# A minibinder against CowN

The site addressed on CowN, a nitrogen-fixation sustaining protein from Rhodobium, mixes exposed hydrophobic side chains with acidic and basic ones. A binder must cover the former without burying the latter unpaired. All structures and binding outcomes described here are computed rather than measured.

Target sequence: MDRYVTFKGLDCDGDADRLIARLKELSGRGTGSRWEAYFTDKLAQNARMGQDHLFFVGAHVNTLRSFFEECDDADALELLDHLELNCC

Starting minibinder, 79 residues: PSEREVERRVQELIDIVRQEPDEDVRAAFLHILERFRAAGLAGNPEAVASLIHKLRRFAKYASPEIQRRMLAVLDELAQ

Predicted complex (target, then binder):
């Protein structure tokens, strides 16, 4: 796997992996959110199509923000902002 | 390439990716390109190189026709 390391030393793929791990954790908790079914489906689609996690984040920034806001997950929101600003 | 050339090529890429039929793939490319343009990065060679690298890496997710057109513009931009 060819991992992109920027000339600033940013690990965008690693950050995307961490965000997706948190998304999977929250989507599996049964919070009652309609976003849980949405993201469960989108993650399955992403895996079937062989698309990487950074591409997934870029495709879903606005819906990811809405979900993490609904979950009140400040750490995930900060990580998403970092990815959007520096990686996407 | 000059800052003006980069701006022109970025707009060309935007026009190409708008034609991508897969809405998620289209959104991902537009997000990259629109943020680059909004940040005014056309005059920053390191940012341009990073943009080219990212778009080349992700081009394989576009439909074959869109991929071909994107890569042609990226090749011009990389000269």

The starting design presents helices 2 and 3 to the target. Binder V25, A28, F29, F58 and Y61 surround target F55, while binder D24, R35 and R57 form salt bridges. All mutations are in the binder. Each candidate derives from the parent, the best design up to that point, and is compared with it.

## The helix faces opposite target E84 and F55

As for H31D, the binder is predicted to bind far worse. Binder H31 rests against target E84, whereas the mutant cannot be placed reliably on the target. Repulsion between neighbouring carboxylates is a plausible contributor, as is loss of the ring's surface.

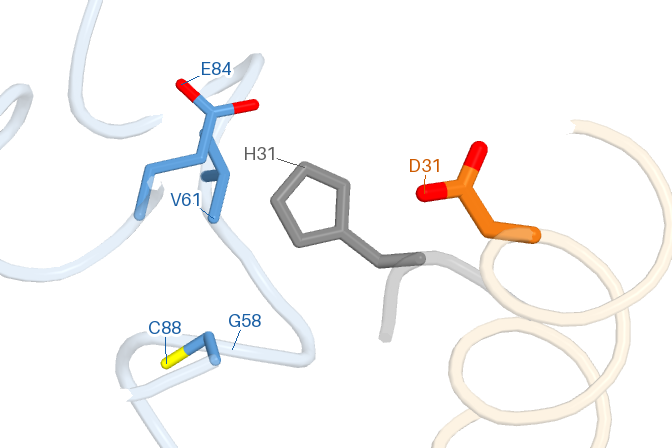
H31D is shown with target G58, V61, E84 and C88, with the old side chain gray, the new one orange and target residues blue. Only one of the repeated predictions is pictured each time, with dashes for its possible hydrogen bonds; only those that persist from model to model count as bonds in the text.

Here F58N is examined, and predicted binding is greatly diminished. Binder F58, on helix 3, covers target L54 and F55. With asparagine no dependable complex emerges, presumably because a small amide is a poor cover for hydrophobic side chains.

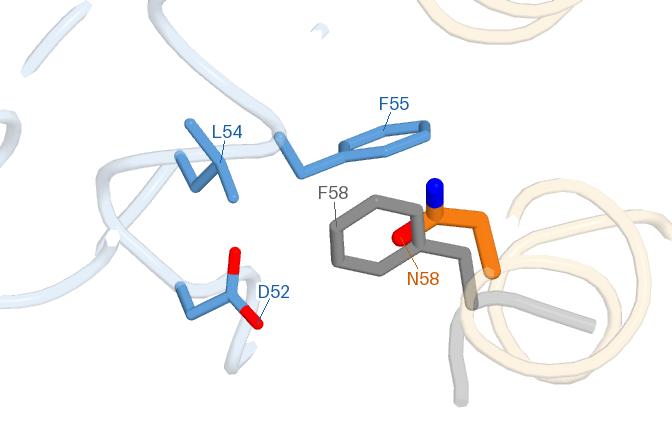
F58N is shown with target D52, L54 and F55.

Judged against the parent, F58H confers diminished predicted binding. Histidine still touches target F55 and adds a hydrogen bond to target D52, but loses target L54. The polar contact apparently does not repay the lost hydrophobic coverage.

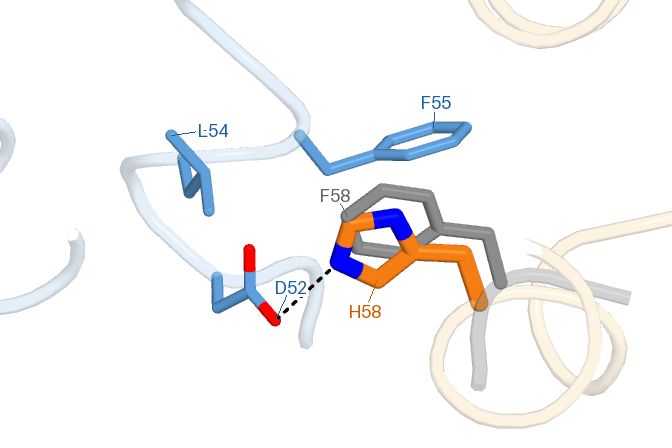
F58H is shown with target D52, L54 and F55.

Variant A27G is predicted to lower affinity. Binder A27 only grazes target A59, and glycine makes no persistent contact. So small a contact may not account for the loss, and glycine's tendency to loosen a helix could contribute.

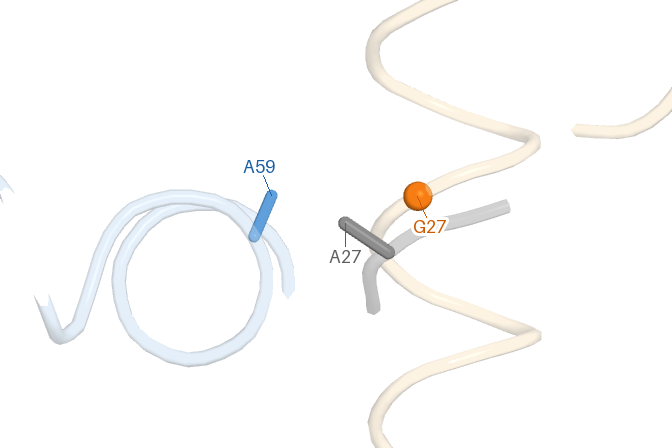
A27G is shown with target A59.

For F58I/Y61K, the computed verdict is strongly detrimental. Besides the F58 contacts, the pair removes binder Y61, which lies against target Q51, D52 and F55 and hydrogen-bonds to the side chain and backbone of that aspartate. No reliable binding mode remains. Both rings go at once, so the loss cannot be apportioned.

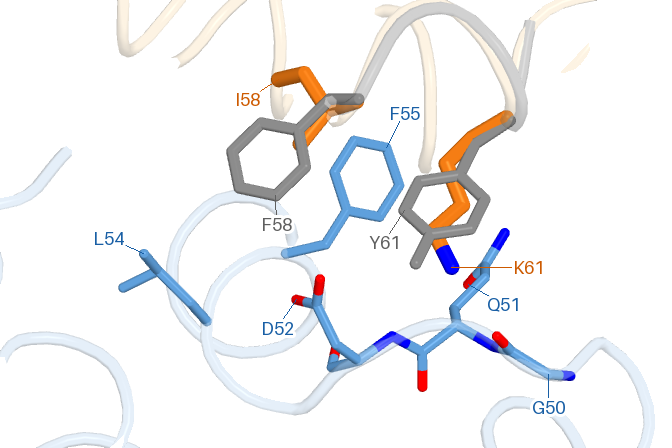
F58I/Y61K, laid onto the parent's pose, is shown with target G50, Q51, D52, L54 and F55.

## Helix 2 and the target K42 side of the site

With D24N/H31F, the binder ends up far worse in predicted binding. Binder D24 forms a salt bridge with target K42 and touches target H60. Asparagine removes that charge, while phenylalanine puts a nonpolar ring beside target E84. The model finds no convincing arrangement, and either mutation could be responsible.

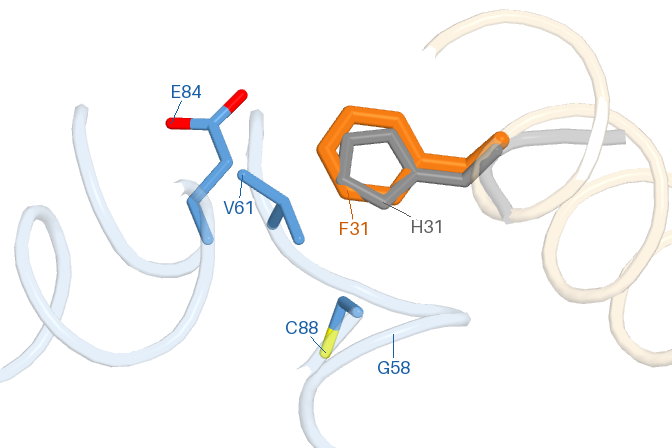
The H31F mutation of the double variant, laid onto the parent's pose, is shown with target G58, V61, E84 and C88.

D24M is examined alone, and it sharply reduces predicted binding. Methionine cannot pair with target K42, and the binder's placement becomes uncertain. Both candidates lacking the aspartate fare badly, suggesting that its charge matters.

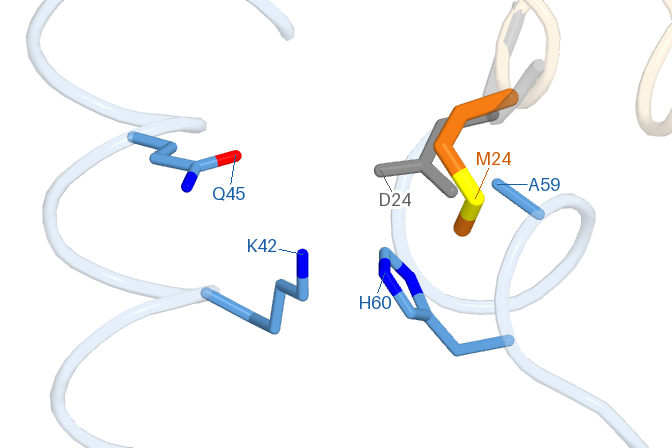
D24M is shown with target K42, Q45, A59 and H60.

Relative to the parent, F29L confers improved predicted binding. Binder F29 touches target F55, whereas leucine has no lasting target contact. Elsewhere, binder E23 gains a salt bridge with target K42. The smaller side chain may let helix 2 settle differently, so the benefit appears indirect. F29L is carried forward.

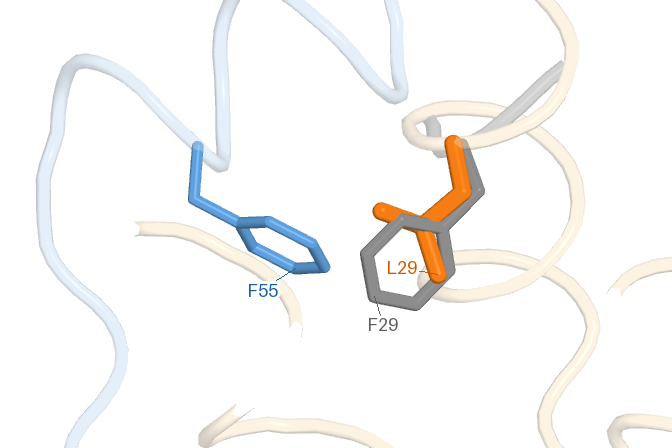
F29L is shown with target F55.

## The target's terminal segments

Variant L41K/K54R is classed as affinity-lowering in the prediction. Binder L41, in a loop, contacts target Y4, and lysine does not. On helix 3, K54 lies against target F7 and C88, while arginine lies against target C87 and C88 and hydrogen-bonds to the latter's backbone. The bridge from binder E23 to target K42 also disappears. These losses may outweigh the new bond, but the mutations are not separated.

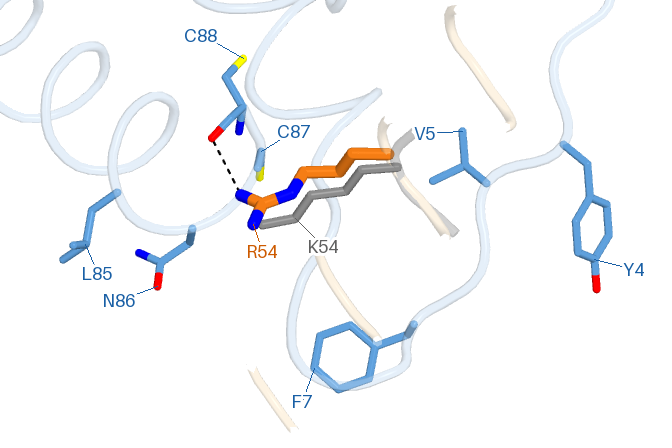
The K54R mutation is shown with target Y4, V5, F7, L85, N86, C87 and C88.

For I32P, the computed verdict is beneficial. Proline keeps the isoleucine's contact with target C88, and binder A27 now sits against target A59. Proline usually disrupts helices, but here a slight bend may seat helix 2 more closely. I32P joins F29L in the parent.

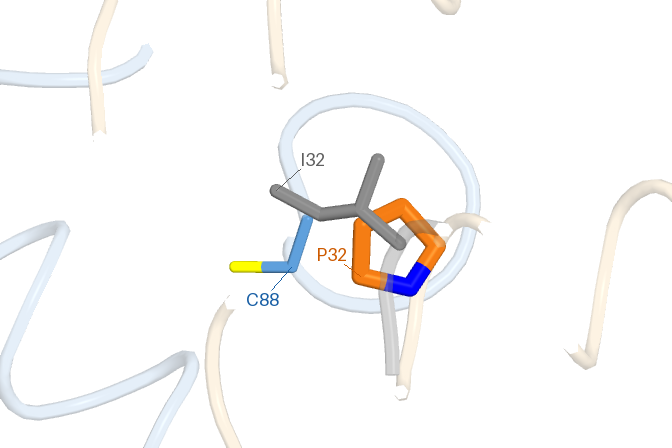
I32P is shown with target C88.

As for P32K, the binder is expected to bind much worse. Lysine still touches target C88 and adds hydrogen bonds to the backbone of target C87 and C88, yet binder A27 loses target A59. This fits the idea that position 32 matters through the seating of helix 2 more than through its own bonds.

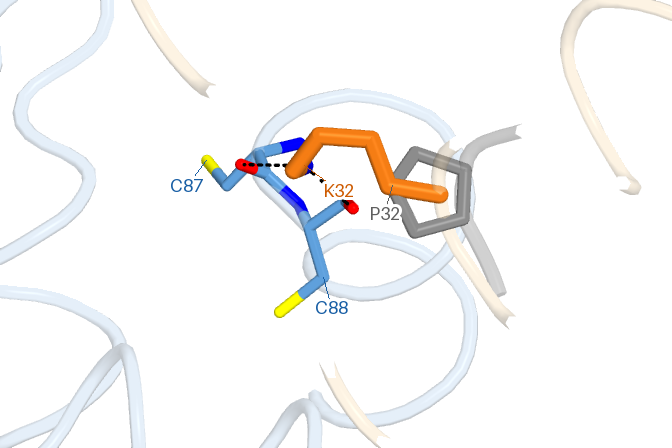
P32K is shown with target C87 and C88.

## The surface around target F55

Here A28E/Y61L is examined, and modelled binding is greatly diminished. Binder A28 fits against target F55 and A59, where glutamate would introduce bulk and charge. Leucine removes the ring and hydroxyl of binder Y61. No credible complex results, and the individual contributions are unknown.

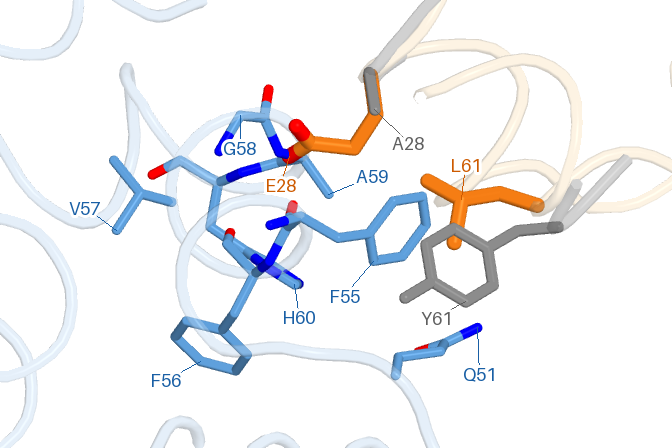
A28E/Y61L, laid onto the parent's pose, is shown with target Q51, F55, F56, V57, G58, A59 and H60.

Against the same parent, A28I confers weaker predicted binding. Isoleucine keeps target F55 but trades target A59 for G58. Binder D24 shifts onto target F55 and A59, losing its bridge to target K42. Binder A27 also loses target A59, and binder R57 loses target L54. The branched side chain seems too large, displacing its neighbours.

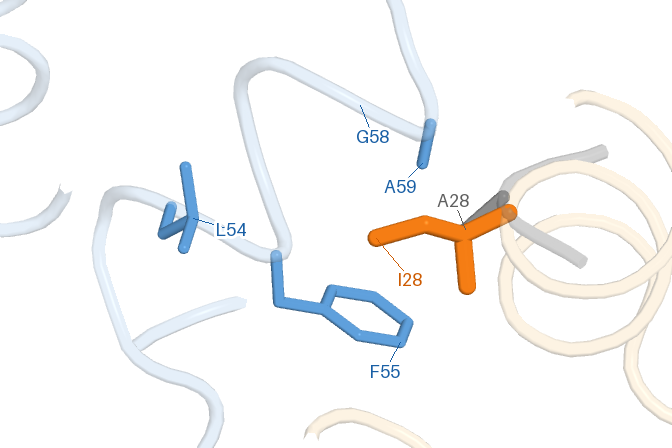
A28I is shown with target L54, F55, G58 and A59.

Variant Y61F/Q67E is predicted to enhance affinity. Phenylalanine retains the contacts with target Q51 and F55 while giving up the hydrogen bonds to target D52, which therefore appear dispensable. Position 67, on helix 4, has no stable target contact before or after. The contacts do not explain the gain, and neither mutation can be credited alone. Both enter the parent.

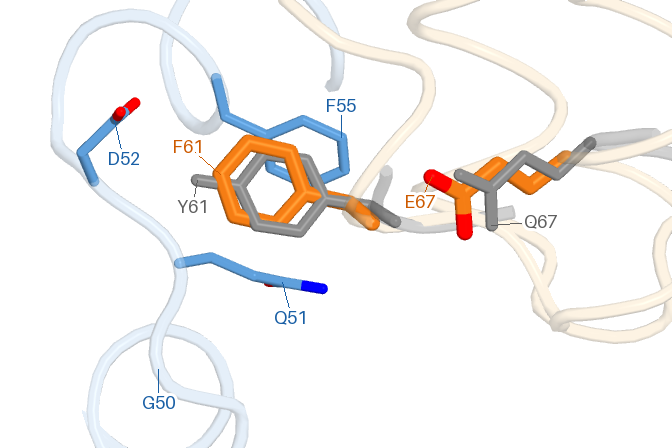
Y61F/Q67E is shown with target G50, Q51, D52 and F55.

For F58Q, the computed verdict is strongly detrimental. Glutamine touches target F55 but not L54. Binder R35 loses its hydrogen bond to the backbone of target E84, and binder K54 loses target C87 and C88. The ring at 58 thus seems to support contacts well beyond its own.

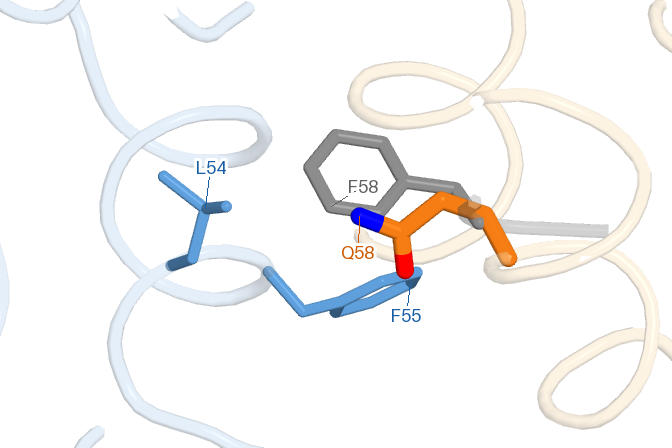
F58Q is shown with target L54 and F55.

With F58L, the binder ends up binding far worse in the model. Leucine only brushes target F55 and misses L54. Binder H31 gains target C88, but binder P32 loses it and binder K54 loses target C87. Hydrophobicity alone appears insufficient at 58, where the mildest loss comes with histidine, another flat ring.

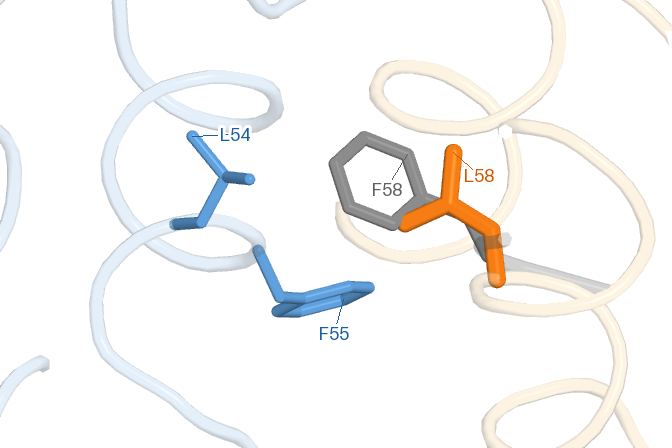
F58L is shown with target L54 and F55.

When F61D is examined, predicted binding is essentially unaffected. The binder, however, adopts a different pose. Instead of contacting target Q51 and F55, aspartate hydrogen-bonds to target Y38, H60 and T63, also touching the threonine and bonding to the tyrosine through backbone. The tie therefore does not show that aspartate suits the original site, and the parent is retained.

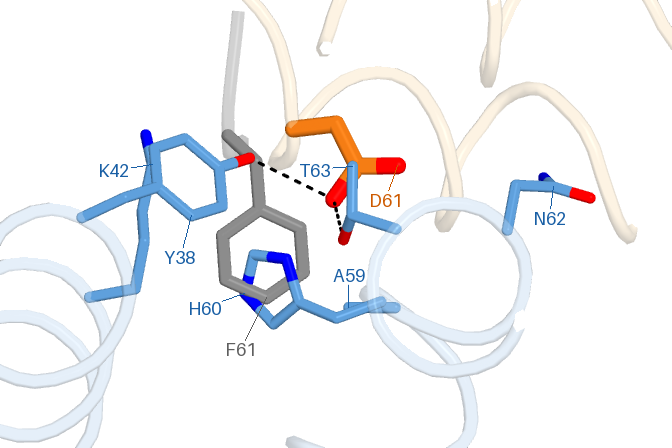
F61D, with the parent laid onto the new pose, is shown with target Y38, K42, A59, H60, N62 and T63.

## The interface as a whole

The best design is F29L/I32P/Y61F/Q67E. It has a confidently modelled interface and is predicted to bind far better than the starting design.

Final sequence: PSEREVERRVQELIDIVRQEPDEDVRAALLHPLERFRAAGLAGNPEAVASLIHKLRRFAKFASPEIERRMLAVLDELAQ

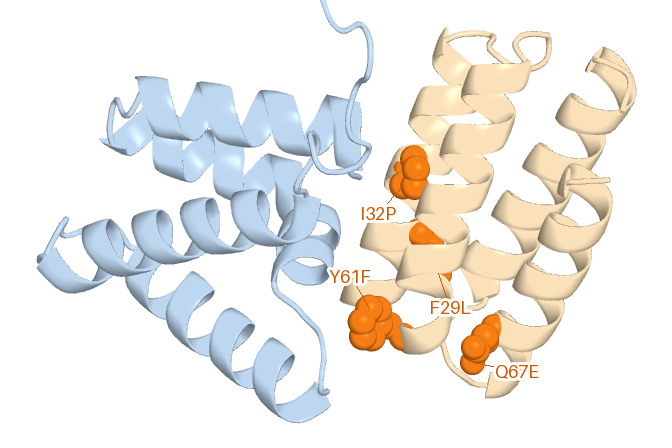
The final complex is shown with the target pale blue, the binder pale orange and side chains that differ from the start as orange spheres.

The predictions favor a close hydrophobic fit around target F55. Phenylalanine at binder position 58 covers target L54 and F55, assisted by binder V25 and, in this pose, an aromatic ring at 61 that needs no hydroxyl. Alanines at binder 27 and 28 suit the tight approach to target A59. Leucine is preferred to phenylalanine at binder 29, and proline to isoleucine or lysine at binder 32, beside target C88.

Around this centre, the predictions favor an acid at binder 24 for target K42 and histidine at binder 31 for target E84. Binder R35 also engages target E84, and binder R57 bridges target D13 and D52, although neither arginine is varied. Binder K54 lies against target C87 and C88.

They disfavor replacing F58 with polar or aliphatic residues, enlarging A28, introducing glycine at 27, neutralizing D24 or placing an acid at 31. New hydrogen bonds offer no predicted advantage in these candidates when they come at the expense of the surrounding fit.